The target is a methylated-DNA--protein-cysteine methyltransferase from Pezizomycotina fungi, a type of enzyme that repairs alkylated DNA. The site is a helical stretch rich in charged residues, together with neighboring loops. Nothing here is measured: every structure and every effect on binding is a computed prediction.

Target sequence: MAVTQYQERVYGLLRQIPSGKISSYAALSKALDSSPRAVGGALRRNPFAPEVPCHRIICADGAIGGFLGEAQDAPSGINQKKKLDLLRGEGVLFDDKGYLIDKERWWFDFKP

The binder is a nanobody, and our first baseline is: EVQLVESGGGLVQAGGSLRLSCVASGITLSDNVNAWYRQPPGNERDWVATIYEGVGTYADSVKGRFTVSRDNAKNTLYLQMNSLEPEDTATYYCWDVTNDIWGQGTLVTVSS

Computed backbone of the complex, before any changes:
């Protein structure tokens, strides 16, 4: 599948996030000298999920965020559940309001 | 009745290999997020590997040595463990994260 050079940069950084850790849209966009909106676009268009781990990006306040073309509050809820299941499978847990429980899961050591 | 049943554990010498199986009944594993966890003696359960849509992800401690796979026709999750080390000694559990169902575990002991 062909992706843009910008997408390649984003996906390269996503691969750096260790399993069992998460980072934020803000941190990823800062590492790319880009905006959270542009980053969000690249994450939504990720044709390599979950191998390229876009599910490991959540909101800076700990809210889980959207996944694969759906916002956090999308009516279907299907993609958000998959994101939650992937993260839970990796030991990253969220409370019943959708917020990260274990703050030690935060990781910010991107190397552009 | 819904259950996951692990098998294939046992005693193995360091450097050896084992393949664990987890057979599901009462649920279908395809399209689900499945994971392997392990509980070393006297410790909490630690994440080992997760599989979704044929893509496995791994804890750093097992990367390159362990492979998770799923045979949807047999409704079975596998963990191939190579180059085993004494630190891999644990009870290994499978988890269907999508349905939140755990197996009862299978003990793996790695002797030096």
């Amino acid at each position: 599948m062909a992706v843009t050079q910008y997408q390649e940069r984003v996906y390269g950084l996503l691969r750096q996030i260790p399993s069992g850790k998460i980072s934020s849209y803000a941190a990823l966009s800062k590492a790319l000298d880009s905006s959270p909106r542009a980053v969000g676009g690249a994450l939504r268009r990720n044709p390599f999920a979950p191998e390229v781990p876009c599910h490991r990006i959540i909101c800076a306040d700990g809210a889980i965020g959207g996944f694969l073309g759906e916002a956090q509050d999308a009516p279907s809820g299907i993609n958000q559940k998959k994101k939650l299941d992937l993260l839970r499978g990796e030991g990253v847990l969220f409370d019943d309001k959708g917020y990260l429980i274990d703050k030690e899961r935060w990781w910010f050591d991107f190397k552009p | 009745e819904v259950q996951l049943v692990e098998s294939g554990g046992g005693l193995v010498q360091a450097g050896g290999s084992l393949r664990l199986s987890c057979v599901a009944s009462g649920i279908t594993l395809s399209d689900n997020v499945n994971a392997w966890y392990r509980q070393p003696p006297g410790n909490e359960r630690d994440w080992v590997a997760t599989i979704y849509e044929g893509v496995g992800t791994y804890a750093d401690s097992v990367k390159g040595r362990f492979t998770v796979s799923r045979d949807n026709a047999k409704n079975t999750l596998y963990l191939q463990m190579n180059s085993l080390e004494p630190e891999d000694t644990a009870t290994y559990y499978c988890w269907d994260v999508t349905n939140d169902i755990w197996g009862q575990g299978t003990l793996v002991t790695v002797s030096s």

Numbering is sequential along each chain, with no antibody scheme. Mutations are always in the binder, and each variant is compared with the baseline, the best design so far.

D31T/V33F is flagged as a large predicted drop in affinity. In CDR1, D31 has no stable contact, while V33 rests against target D85 and L86. The variant cannot be placed reliably, perhaps because phenylalanine is too bulky for that space.

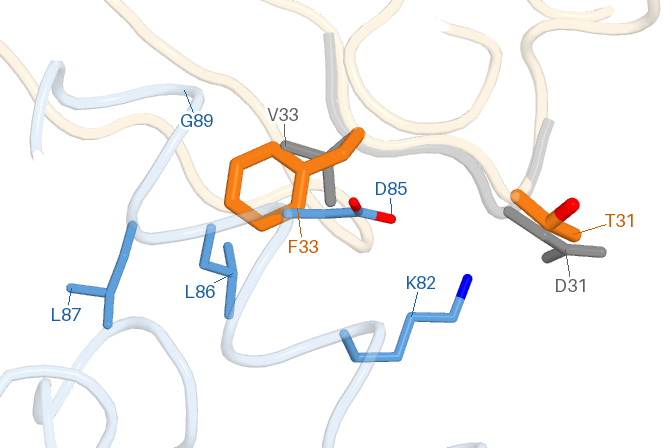
D31T/V33F overlaid on the baseline pose near target D85 and L86, with old side chains gray, new ones orange and target residues blue. Here and below, any dashes link polar atoms that lie close in one sampled model; the text follows the consensus of the predictions, so the two can differ.

T50K/D100E is predicted to be strongly affinity-reducing. T50 in CDR2 hydrogen-bonds to the backbone of target G89, and D100 in CDR3 forms a salt bridge with target R88. No dependable pose emerges. Glutamate keeps the charge, so the long lysine is the likelier culprit, though neither is tested alone.

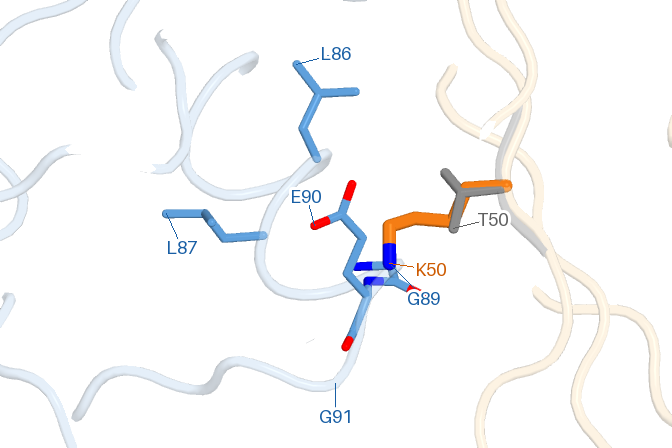
T50K overlaid on the baseline pose near target G89 and E90.

Modeled next, Y52V/T57I/Y58N appears to impair binding. In CDR2, valine keeps the tyrosine's contacts with target P50 and L86 but loses target K82, and N58 lacks the backbone hydrogen bond to target S19. Binder V33 also leaves target L86. New packing by I57 on target P50 and E90, and a salt bridge from binder E53 to target K82, evidently do not compensate.

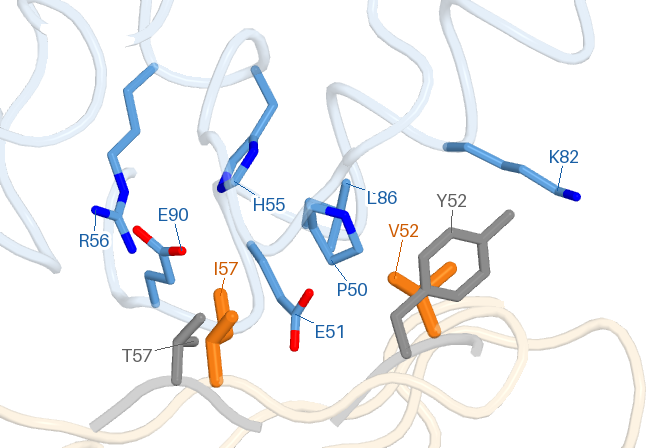
Y52V and T57I near target P50, K82, L86 and E90.

Introducing Y52W/E53L raises predicted affinity. Tryptophan keeps target P50, K82 and L86 and also reaches target I78. Leucine packs against target P50, where glutamate only grazed target A49. Both plausibly cover more of a nonpolar patch, and the pair becomes the new baseline.

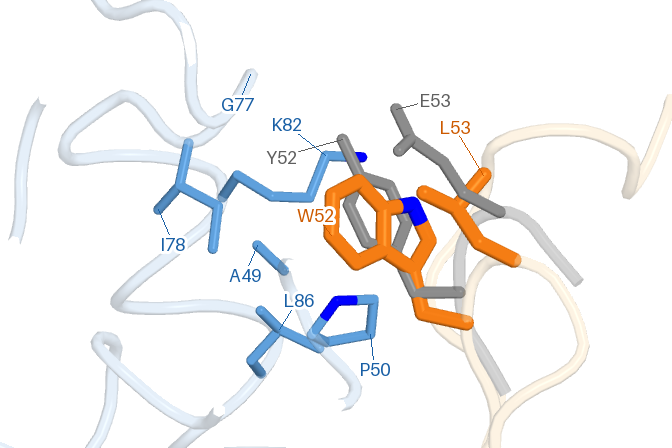
Y52W and E53L near target P50, I78, K82 and L86.

A35L/T57S/D100W shows greatly reduced binding in the model, with no trustworthy pose. In this baseline, A35 of CDR1 lies against target G89, T57 hydrogen-bonds to target E90, and D100 pairs with target R88. Glycine lets a partner come very close, so leucine at 35 may not fit.

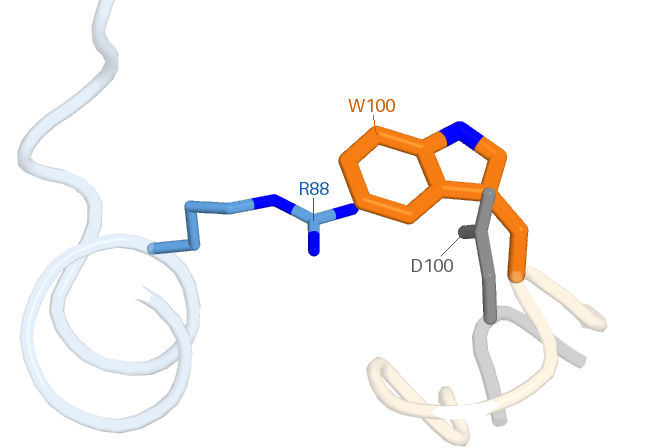
D100W overlaid on the baseline pose beside target R88.

The predicted effect of V33F/T98V is much weaker binding. The complex is again uncertain. T98 in CDR3 hydrogen-bonds to target D85 and makes a backbone-mediated bond with target K81. Valine has a similar shape but no hydroxyl, a loss that could add to crowding at 33.

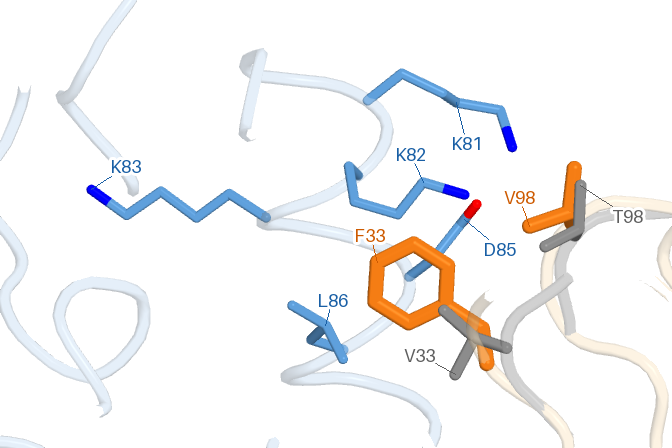
V33F and T98V overlaid on the baseline pose near target K81, D85 and L86.

V97E/T98G is flagged for a steep fall in predicted affinity and yields no reliable pose. V97 in CDR3 packs against target D85 and R88. Glutamate there may repel that aspartate, while glycine at 98 removes the hydroxyl and may loosen the loop.

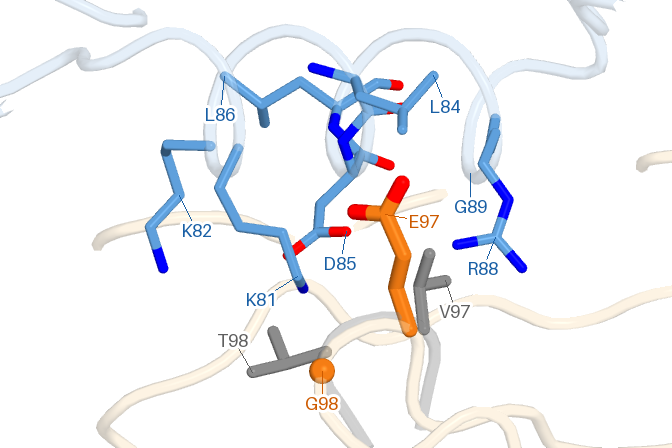
V97E and T98G overlaid on the baseline pose near target K81, D85 and R88.

W52Y/W95D/V97E is a strongly affinity-reducing change in the model, and its placement is unresolved. It returns 52 to tyrosine and swaps W95 and V97, which both lean on target R88, for acids. Charge complementarity may be a poor substitute for their packing, especially near target D85.

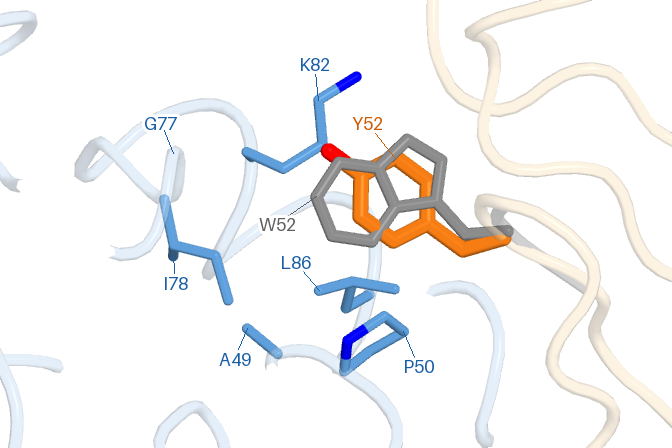
W52Y overlaid on the baseline pose near target P50, I78, K82 and L86.

When modeled, V33D/Y58W/V97M appears to impair binding severely. With no credible pose, the cause is a guess. Aspartate at 33 would face the like charge of target D85 and the nonpolar target L86, while the other mutations enlarge residues beside target S19 and R88.

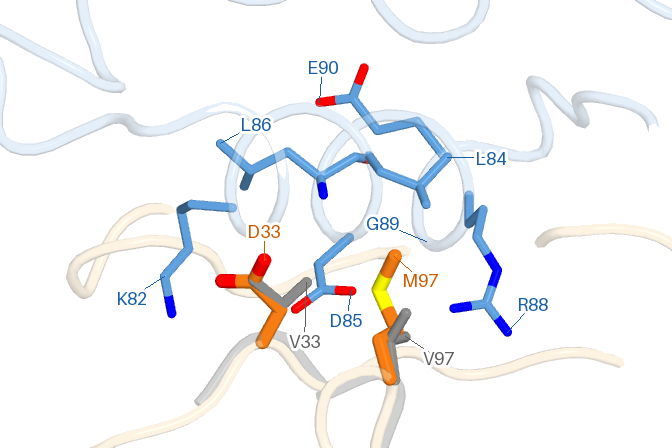
V33D and V97M overlaid on the baseline pose near target D85, L86 and R88.

Introducing N34L/T57S/T98S increases computed affinity. S57 keeps the hydrogen bond to target E90, packs against it, and adds a bond to target R56. S98 preserves the bonds to target K81 and D85, and position 34 makes no stable contact before or after. Dropping a methyl may let the hydroxyl at 57 settle better, but no mutation is isolated. All three join the baseline.

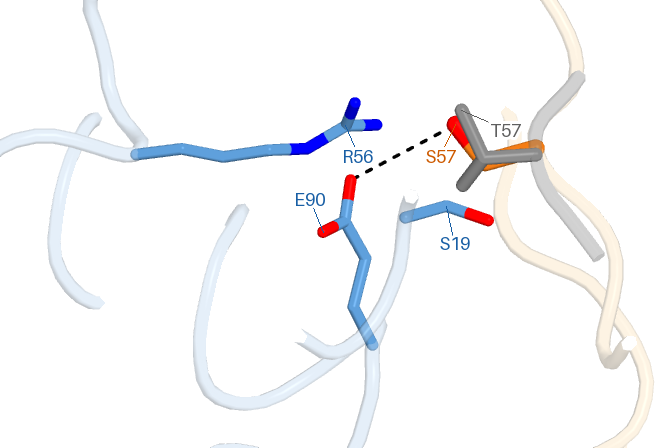
T57S near target S19, R56 and E90.

T50K/Y58L/W95Y shows far poorer predicted binding and no convincing pose. T50 now nestles against target G89 and E90 and hydrogen-bonds to their backbone, an arrangement lysine is unlikely to reproduce. The residues meeting target S19 and R88 also shrink.

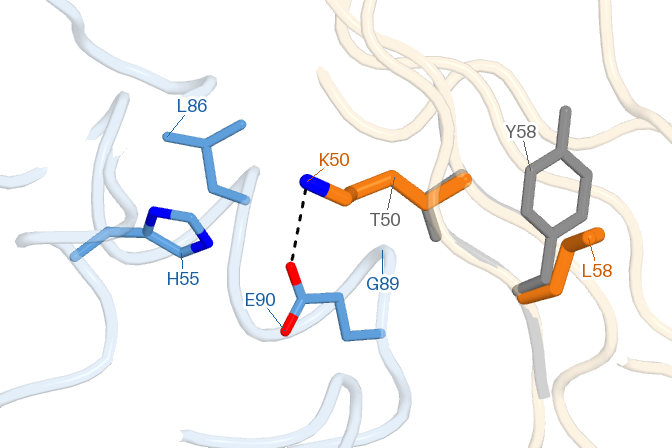
T50K and Y58L near target L86, G89 and E90.

The expected effect of D31G/V33Q/L53V is much weaker binding in the model, and the pose is uncertain. D31 only brushes target K82, so the other mutations are stronger suspects. Glutamine brings a longer, polar group to target L86, and valine may fall short of target P50.

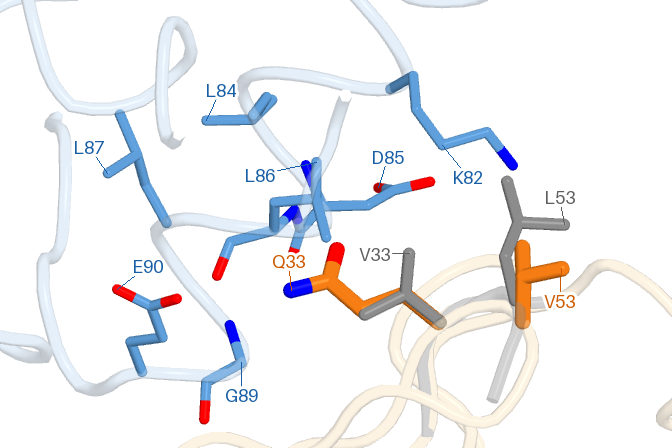
V33Q and L53V overlaid on the baseline pose near target D85 and L86.

D31W/D100W is flagged as a large loss of computed affinity. W31 still only skims target K82, and W100 trades the salt bridge with target R88 for packing. The losses extend to CDR2: T50 stops packing on target E90, W52 leaves target I78, and Y58 loses its bond to target S19. The added bulk may shift the whole binder.

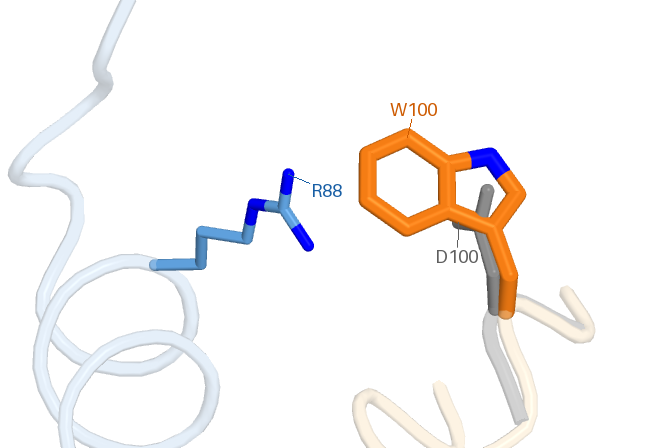
D100W beside target R88.

T50K/S57Y is predicted to reduce affinity sharply, leaving no dependable pose. Both original residues are small and hydrogen-bond to target E90, with S57 also engaging target R56. Lysine and tyrosine probably overfill this polar corner.

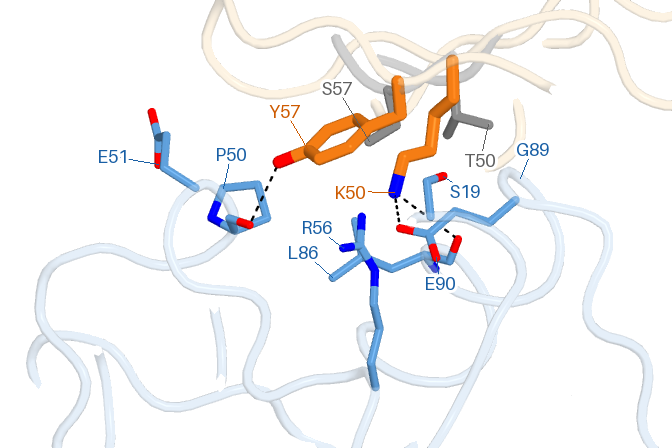
T50K and S57Y near target R56, G89 and E90.

In the model, T50I/L53V/Y58N appears to impair binding greatly. Isoleucine packs on target L86, G89 and E90 but cannot make threonine's backbone bonds. V53 loses target P50, and N58 loses the bond to target S19. The framework contacts also rearrange: Y37 bonds to the backbone of target G89 in place of R88, and W47 loses its bond to target G89. Extra packing does not seem to replace the polar anchors.

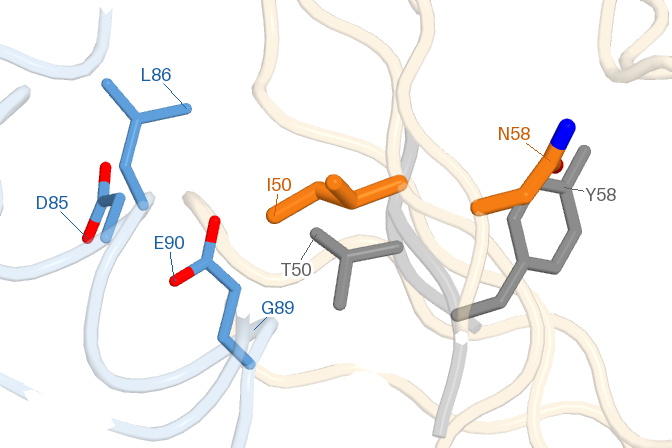
T50I and Y58N, with target L86, G89 and E90.

Introducing D31S/A35T/V55A markedly lowers predicted affinity. The mutated positions keep their partners: 31 grazes target K82, 35 meets target G89, and 55 in CDR2 meets target P50 and E51. Yet T50 stops packing on target E90, L53 leaves target P50, and S57 loses its bond to target R56. Small size changes may displace CDR2, though the contacts do not reveal which mutation matters.

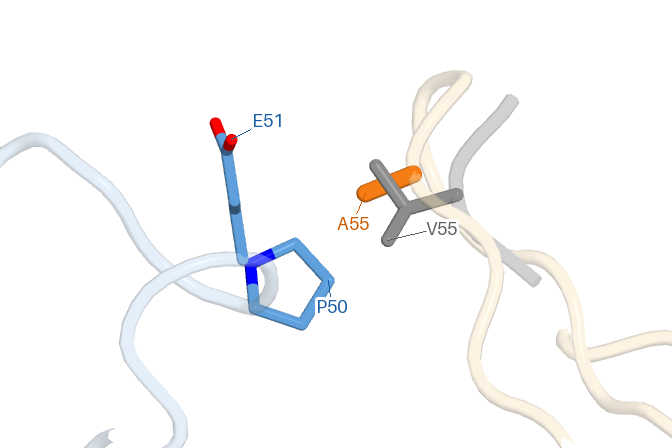
V55A beside target P50 and E51.

T50K/V55A/S98Y shows much weaker computed binding and cannot be positioned with confidence. Lysine again replaces the threonine at target G89, alanine offers target P50 less surface, and tyrosine likely disturbs the short-range bond to target D85.

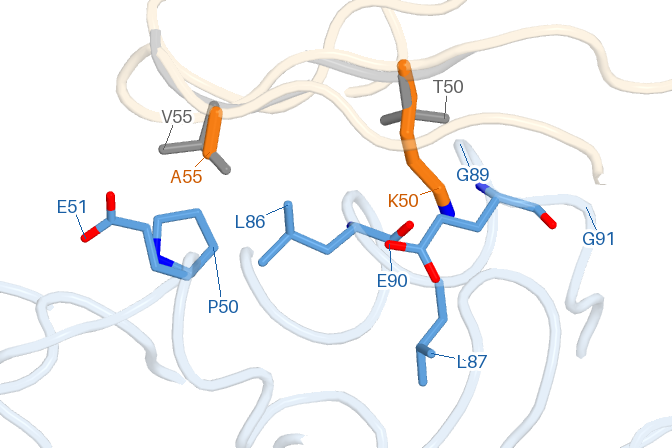
T50K and V55A overlaid on the baseline pose near target P50, E51, G89 and E90.

The predicted effect of N32D/D100N is that binding gets neither stronger nor weaker. Position 32 in CDR1 has no stable contact either way, and N100 replaces the salt bridge to target R88 with a hydrogen bond, suggesting that the charge is dispensable. T50 loses contact with target E90 and S57 loses its bond to it, at little apparent cost. The baseline stays.

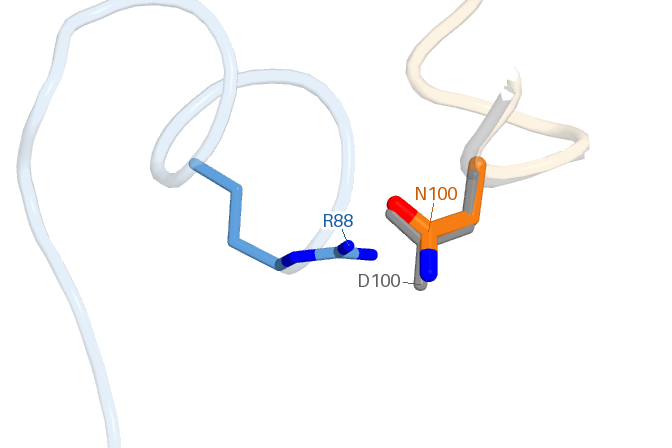
D100N beside target R88.

The best design overall carries N34L/Y52W/E53L/T57S/T98S. It is predicted to bind far better than the starting nanobody, with moderate confidence in the modeled interface.

Final sequence: EVQLVESGGGLVQAGGSLRLSCVASGITLSDNVLAWYRQPPGNERDWVATIWLGVGSYADSVKGRFTVSRDNAKNTLYLQMNSLEPEDTATYYCWDVSNDIWGQGTLVTVSS

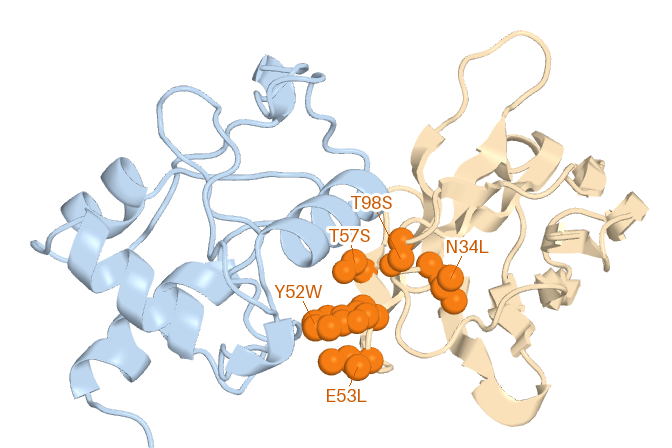
The final complex, with the target pale blue, the binder pale orange and side chains that differ from the start as orange spheres.

Because mutations always come in groups, the preferences at single positions are inferences. The predictions favor a close fit against the target helix, with compact V33, A35 and V97 facing target D85, L86 and G89, and with T50 and framework Y37 and W47 hydrogen-bonding to the backbone around target G89. They favor large nonpolar side chains at binder 52 and 53 over the patch formed by target P50, I78 and L86, with V55 alongside and Y58 retained near target S19. Small hydroxyl side chains suit binder 57, facing target R56 and E90, and binder 98, facing target D85. Target R88 is best met by W95 and a short polar residue, aspartate or asparagine, at 100.

The predictions argue against added bulk at binder 33, 35 and 100, losing the threonine at 50, acids at 33, 95 or 97, and trimming the side chains that cover target P50.